User: A phenylalanine juts from a helix in the binding site of HipB, an antitoxin from Gammaproteobacteria. How does this minibinder approach it?

Target sequence: MQITSAKMLANAVRDQRKAQKITQSDTAKLVGIKQTTVSAFENMPEGTKVDTLFKLLAALDLELHVQPRNSNTETQNSNQKWNEEW

Starting binder: SIELVLVRGRGPSDDYAEQIERMADRVAEEDPEAAARLRRLATGDPDVRELIATFAEIREEIRRAS

Backbone model:
């Protein structure tokens, strides 16, 4: 999933959290932060520290990559990498 | 062009500075200026706005260079 805005990150995190069927409070416990921090990220993500963002992503089995736009469309027929939740 | 992509997977670390340095290393050969911008981002305490703005600048620079 290409990311071009903070809102896209917030939506992706919320969607992944719901797919795993956990609450904002459960997510906060996994990361070791306050539930209000998770809520603030999902609602107003631009002000969240990148350190917090990467912890949230790791807790939800997500990661950010950089890819060349055209040369990286190779490739893989992996349906497991292609996820409808995204 | 270079894009930020969200994928499923567990990275080797949740340390943002380490992950951003990895991003910089991936693009260093293709676009050394983009790598330099990412490395500067990794040394601060950036917020999400700064991350998104950095990639927007990288995309704009590539567009002008082509």
């Amino acid at each position: 999933m290409q990311i071009t805005s903070a809102k896209m990150l917030a939506n992706a995190v919320r969607d992944q959290r719901k797919a795993q069927k956990i609450t904002q409070s459960d997510t906060a416990k996994l990361v070791g932060i306050k539930q209000t921090t998770v809520s603030a990220f999902e609602n107003m993500p631009e002000g969240t520290k990148v350190d917090t963002l990467f912890k949230l992503l790791a807790a939800l089995d997500l990661e950010l990559h950089v890819q060349p736009r055209n040369s990286n469309t190779e490739t893989q027929n992996s349906n497991q990498k292609w996820n409808e939740e995204w | 062009s270079i894009e930020l992509v969200l994928v499923r997977g567990r990275g080797p670390s949740d340390d943002y500075a380490e992950q951003i340095e990895r991003m910089a290393d991936r693009v260093a050969e293709e676009d050394p200026e983009a790598a330099a911008r990412l490395r500067r981002l990794a040394t601060g305490d950036p917020d999400v706005r700064e991350l998104i703005a950095t990639f927007a600048e990288i995309r704009e620079e590539i567009r002008r260079a082509s």

Reply: The binder's first helix lies over that residue, target Phe54. Its opening strand pairs with the target strand around Leu64, while its third helix and the preceding loop meet target residues near Val50. All structures and binding effects here come from computation, not measurement.

User: What does Arg26→Asp do in the binder's first helix?

Reply: It is predicted to be harmless, with no gain, so the starting design stays. Arginine packs against target Val66 and hydrogen-bonds to its backbone, whereas the shorter aspartate only grazes it. New contacts elsewhere, including binder Ile20 on target Phe54, may compensate.

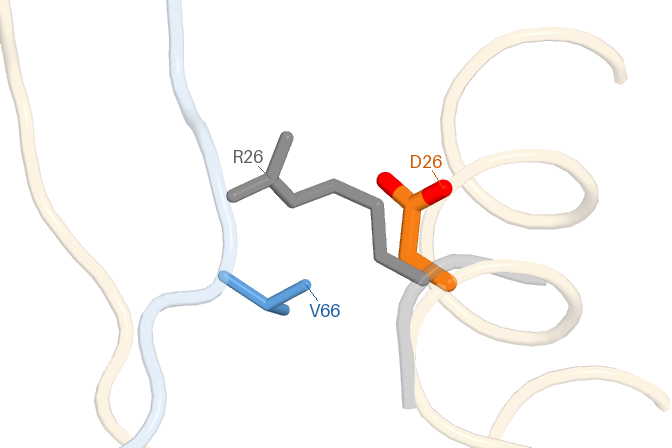
Arg26→Asp beside target Val66, with the old side chain gray, the new one orange and target residues blue. Here and below, any dashes link polar atoms that lie close in one sampled model; a bond that most other predictions lack is treated as absent in the text.

User: And Leu4→Gln with Val7→Gln, in the binder's strand?

Reply: Predicted binding is about the same, and neither is kept. Gln4 gives up leucine's packing on target Ile3 and Leu64, and Gln7 retains packing on target His65 but not Glu63. Both keep their backbone hydrogen bonds, which may explain the tolerance.

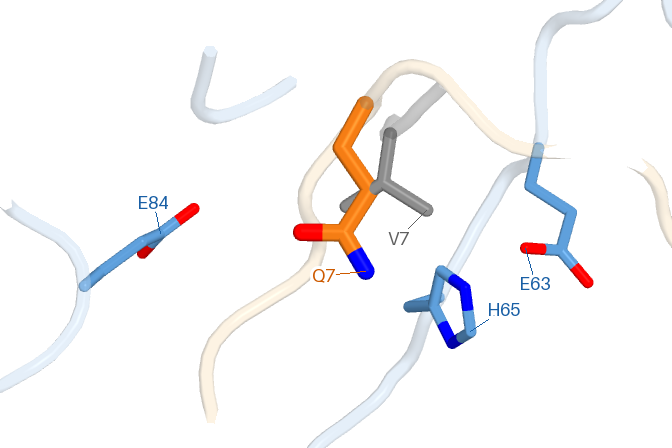
Val7→Gln with target Glu63, His65 and Glu84.

User: What about Tyr16→Ala, in the first helix?

Reply: This is a predicted gain and becomes the best design so far. Alanine touches the same target residues as tyrosine, Val50, Asp51 and Phe54, and binder Ile20 now reaches Phe54 too. The smaller side chain probably lets the helix settle more comfortably.

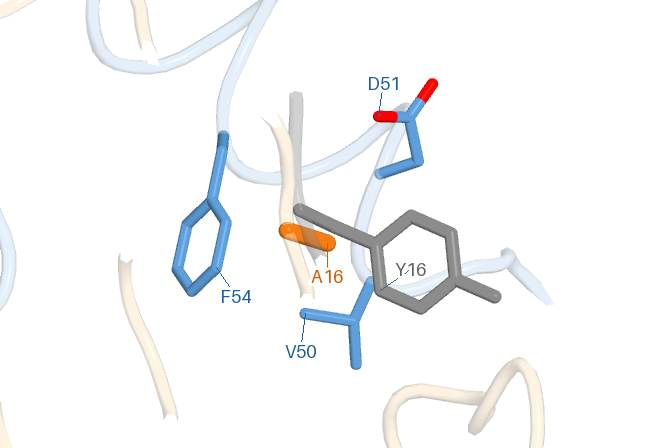
Tyr16→Ala against target Val50, Asp51 and Phe54.

User: With Ala16 in place, how do Leu4→Arg and Arg8→Gly fare in the strand?

Reply: The pair is predicted to be harmful and is dropped. The pose shifts, and position 4 leaves hydrophobic target Ile3 and Leu64 for Gln67 and the polar tail around Glu84. Position 8 goes from faint contact to nothing steady. A charge at position 4 may disturb the pairing, but neither substitution is isolated.

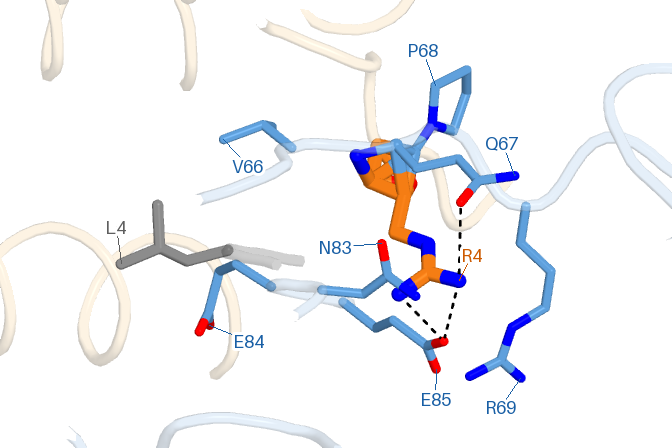
Leu4→Arg near target Gln67, Asn83, Glu84 and Glu85, with the old binder laid onto the new pose.

User: Next, Gln19→Leu and Arg26→Trp, both in the first helix?

Reply: Together they give a predicted loss, so neither stays. Leu19 adds target Leu64 and His65 to the existing Phe54 contact, while Trp26 trades target Val66 for Pro68. Binder Ile20 loses target Phe54, hinting that the helix sits less well despite the added hydrophobic surface.

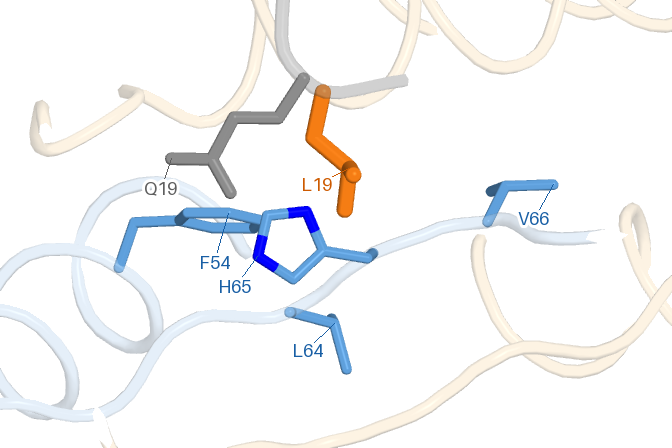
Gln19→Leu among target Phe54, Leu64, His65 and Val66.

User: What happens with Leu4→Val alone?

Reply: It is predicted to be harmful, and leucine stays. Valine keeps the backbone bond to target Ile3 and the packing on Leu64, but no longer packs on Ile3. The earlier glutamine candidate loses more packing without a predicted penalty, so these contacts do not settle the cause.

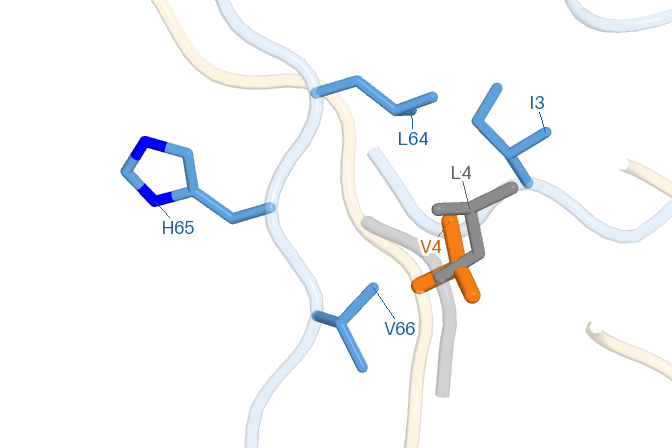
Leu4→Val near target Ile3, Leu64, His65 and Val66.

User: And Glu30→Phe, farther along the first helix?

Reply: A predicted gain makes this the best design so far. Glutamate only brushes target Pro68, whereas phenylalanine packs against it, and binder Ile2 picks up target Val66. Aromatic rings sit well on proline rings, which plausibly accounts for the benefit.

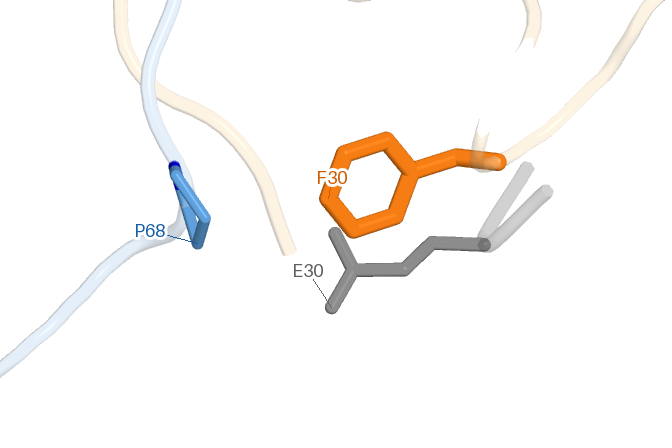
Glu30→Phe beside target Pro68.

User: Keeping Phe30, what about Leu4→Gly, Val5→Ala and Leu6→Ile in the strand, plus Ile52→Ser in the third helix?

Reply: This candidate brings a large predicted loss and is set aside. Gly4 abandons target Ile3 and Leu64, and Ala5 loses packing on target Gln67. Ile6 keeps target Leu62 and touches Leu9 and Trp82, but loses Ile3, Leu57, Leu64 and the backbone bond to Met1. Ser52 replaces packing on target Ser5 with a hydrogen bond. The strand's hydrophobic anchoring seems to unravel, though no single substitution can be blamed.

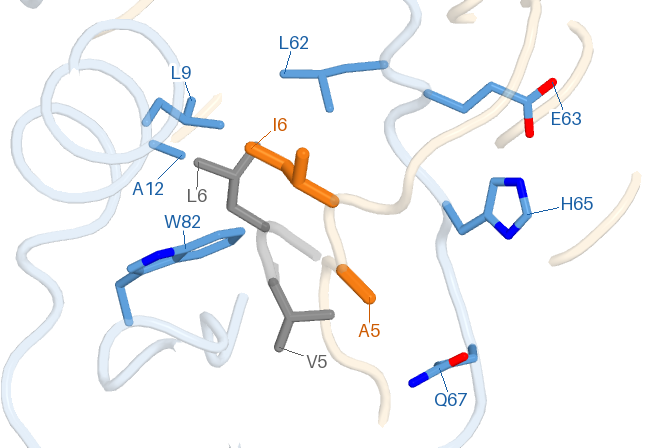
Leu6→Ile and Val5→Ala amid target Leu9, Leu62, His65, Gln67 and Trp82.

User: How does the strand take Val7→Arg?

Reply: The substitution is predicted to be harmless but no better, so valine remains. Arginine preserves the backbone bond to target Glu63, packs on Glu63 and His65, and hydrogen-bonds to His65 and Gln67. As with glutamine, the backbone seems to matter more here than the side chain.

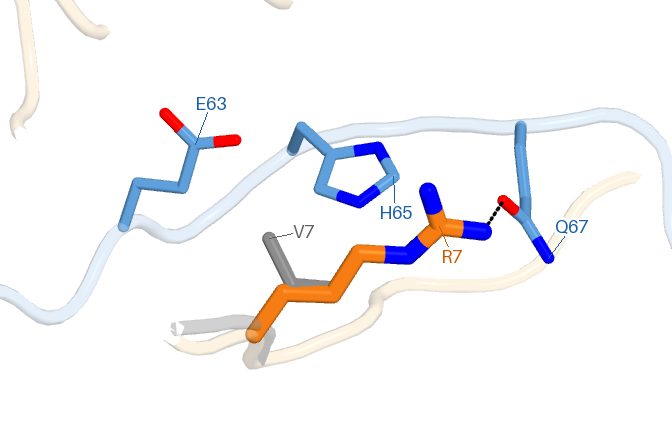
Val7→Arg with target Glu63, His65 and Gln67.

User: And Ser1→Leu, at the strand's tip?

Reply: That is a predicted loss, and serine is retained. Both residues make the same backbone bond to target Arg69, and leucine adds no packing. The contacts do not explain the difference.

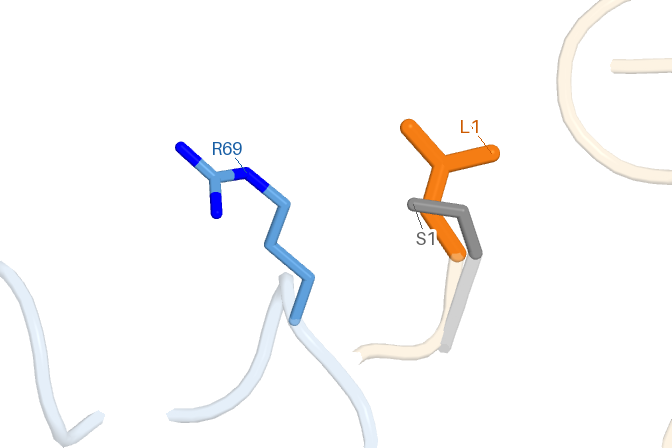
Ser1→Leu next to target Arg69.

User: What of Gly11→Asp and Asp47→Glu in the loops, with Ala16→Pro and Phe55→Val in the helices?

Reply: The predicted loss is large, and all are discarded. Beforehand, Gly11 skims target Asp61, Ala16 rests on target Val50, Asp51 and Phe54, Asp47 meets target Gly47 and Lys49, and Phe55 covers target Val66. Afterward, the binder cannot be placed reliably, so its new contacts and the responsible substitution are unknown.

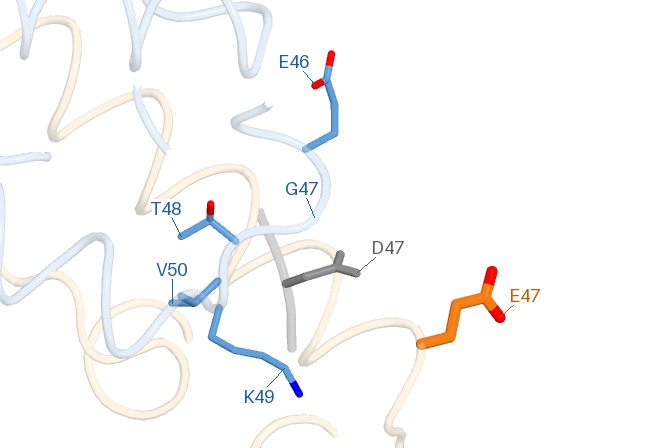
Asp47→Glu near target Glu46, Gly47 and Lys49, with the candidate laid onto the earlier design's pose.

User: What does Ile2→Leu do in the strand?

Reply: It leaves predicted binding essentially unchanged and is not adopted. Leucine keeps isoleucine's contact with target Val66 and adds Pro68. Either hydrophobic shape appears to suit this spot.

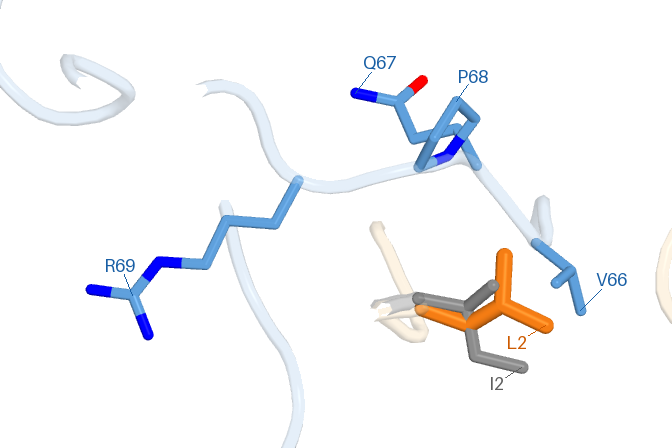
Ile2→Leu beside target Val66 and Pro68.

User: And Ala56→Leu with Arg59→Ala, in the third helix?

Reply: The pair is predicted to be helpful, giving a new best design so far. Leucine packs on target Thr4, where alanine makes no lasting contact. Position 59 gives up only a glancing touch on target Gln2 and Thr4. The new packing is a plausible cause, but removing the arginine may also contribute.

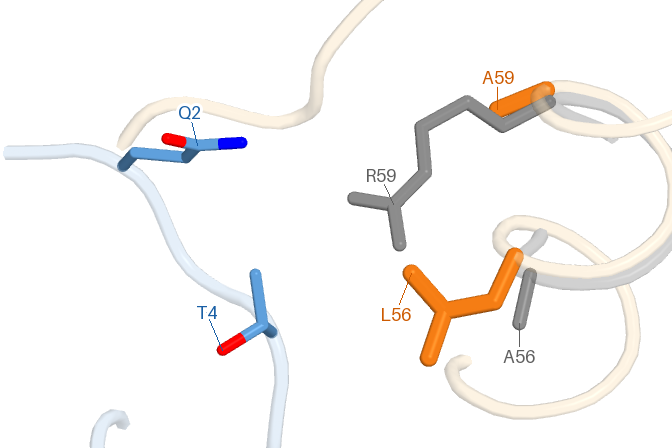
Arg59→Ala and Ala56→Leu near target Gln2 and Thr4.

User: Carrying both forward, how about Gly9→Ala, just past the strand?

Reply: The result is a predicted loss, so glycine stays. Alanine keeps the backbone bond to target Asp61 and adds packing on Asp61, Leu62 and Glu63. However, binder Asp14 loses target Lys55, and binder Ala16 loses target Val50. This loop may need glycine's small size or backbone freedom.

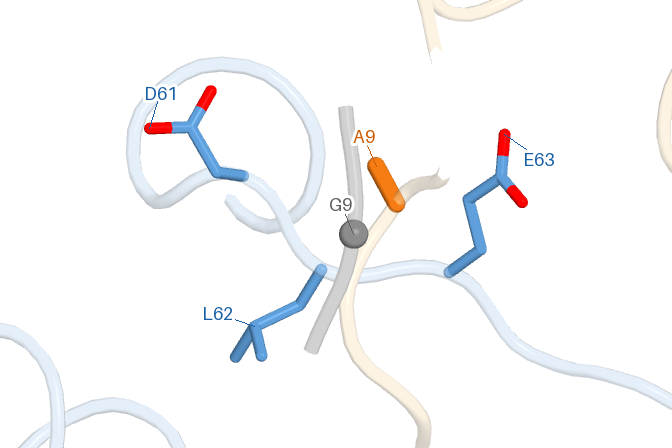
Gly9→Ala against target Asp61, Leu62 and Glu63.

User: And Leu51→Tyr, in the third helix?

Reply: It is predicted to be harmful and is dropped. Leucine touches both target Val50 and Phe54, but tyrosine keeps only Val50, and the first helix's contacts rearrange. The bulkier, hydroxyl-bearing ring probably fits this hydrophobic patch less well.

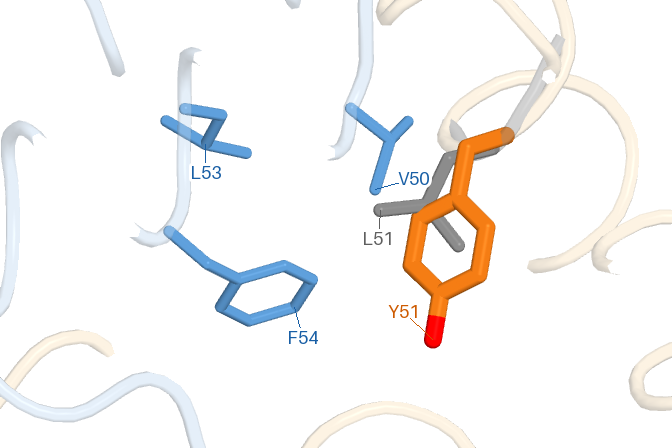
Leu51→Tyr near target Val50, Leu53 and Phe54.

User: What does Ala16→Pro do by itself?

Reply: It carries a predicted loss, so alanine remains. Proline still touches target Asp51 and Phe54 but loses Val50, and its rigid ring may distort the helix. The loss is smaller than in the earlier combination, suggesting that the other substitutions contribute there.

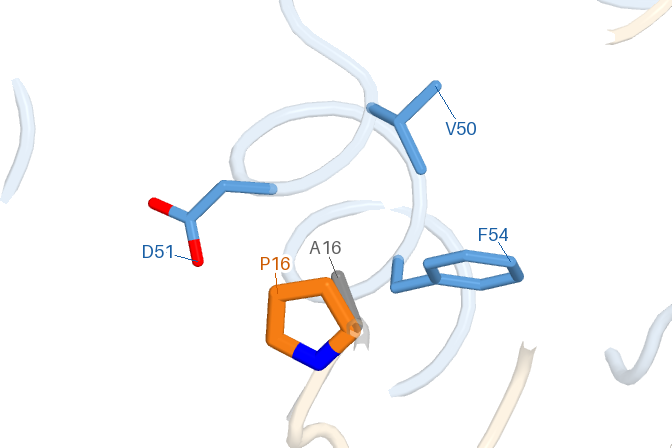
Ala16→Pro with target Val50, Asp51 and Phe54.

User: How about Arg8→Pro in the strand, Gly11→Glu and Asp14→Gly in the following loop, and Arg49→Ser in the third helix?

Reply: This set yields a predicted gain and becomes the best design so far. Pro8, like arginine, only skirts target Asp61 and Leu62. Glu11 loses glycine's backbone bond to target Glu63, and Gly14 loosens the contact with target Lys55. Ser49 keeps arginine's contacts with target Glu46 and adds a hydrogen bond to its backbone. Binder Pro12 now packs on target Asp61, and binder Gln19 bonds to target Glu63. A reshaped loop or the serine bond could help, but the credit cannot be divided.

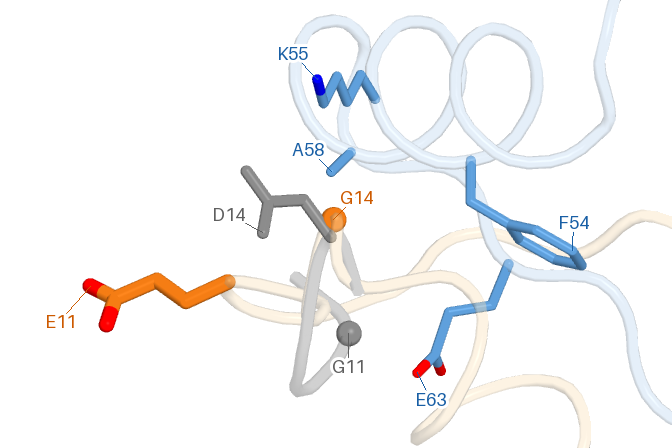
Asp14→Gly and Gly11→Glu near target Phe54, Lys55, Ala58 and Glu63.

User: On that design, what does Pro46→Asp do in the loop before the third helix?

Reply: It is predicted to be harmless, without a gain, so proline stays. Aspartate holds the backbone bond to target Val50 but loses proline's packing there. New contacts, including binder Met23 on target Phe54 and Leu64, may offset that.

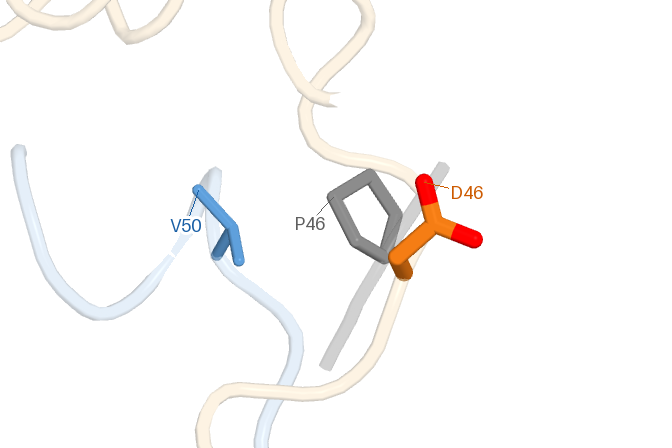
Pro46→Asp beside target Val50.

User: Which design comes out best overall?

Reply: The one combining Arg8→Pro, Gly11→Glu, Asp14→Gly, Tyr16→Ala, Glu30→Phe, Arg49→Ser, Ala56→Leu and Arg59→Ala. It shows a large predicted gain over the start, with a confidently modelled interface.

Its sequence: SIELVLVPGREPSGDAAEQIERMADRVAEFDPEAAARLRRLATGDPDVSELIATFLEIAEEIRRAS

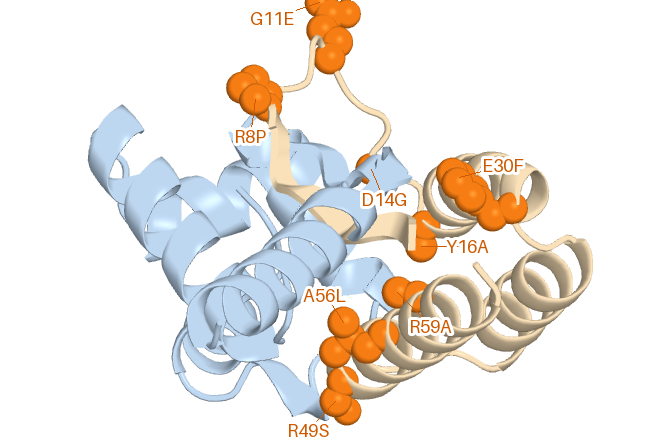
The whole final complex, with the target pale blue, the binder pale orange and side chains that differ from the start as orange spheres.

User: So what does this target want from a binder?

Reply: The predictions favor a strand that pairs through its backbone with the target's Asp61 to Arg69 stretch and with Met1 and Ile3. Binder Leu4 and Leu6 supply hydrophobic anchoring on target Ile3 and Leu64, while position 7 accepts polar side chains and position 2 takes isoleucine or leucine.

Around target Val50 and Phe54, the predictions favor a small alanine at binder position 16 and leucine at 51, with binder residues 46 to 49 making backbone bonds nearby. At the edges, they favor binder Phe30 on target Pro68 and, as parts of combined substitutions, binder Leu56 on target Thr4 and binder Ser49 by target Glu46.

They disfavor stripping the strand's hydrophobic side chains together, and placing leucine at binder position 1, valine at 4, alanine at 9, proline at 16 or tyrosine at 51. Extra contacts alone do not ensure a predicted gain, so each side chain needs to suit its space and leave its neighbours well seated.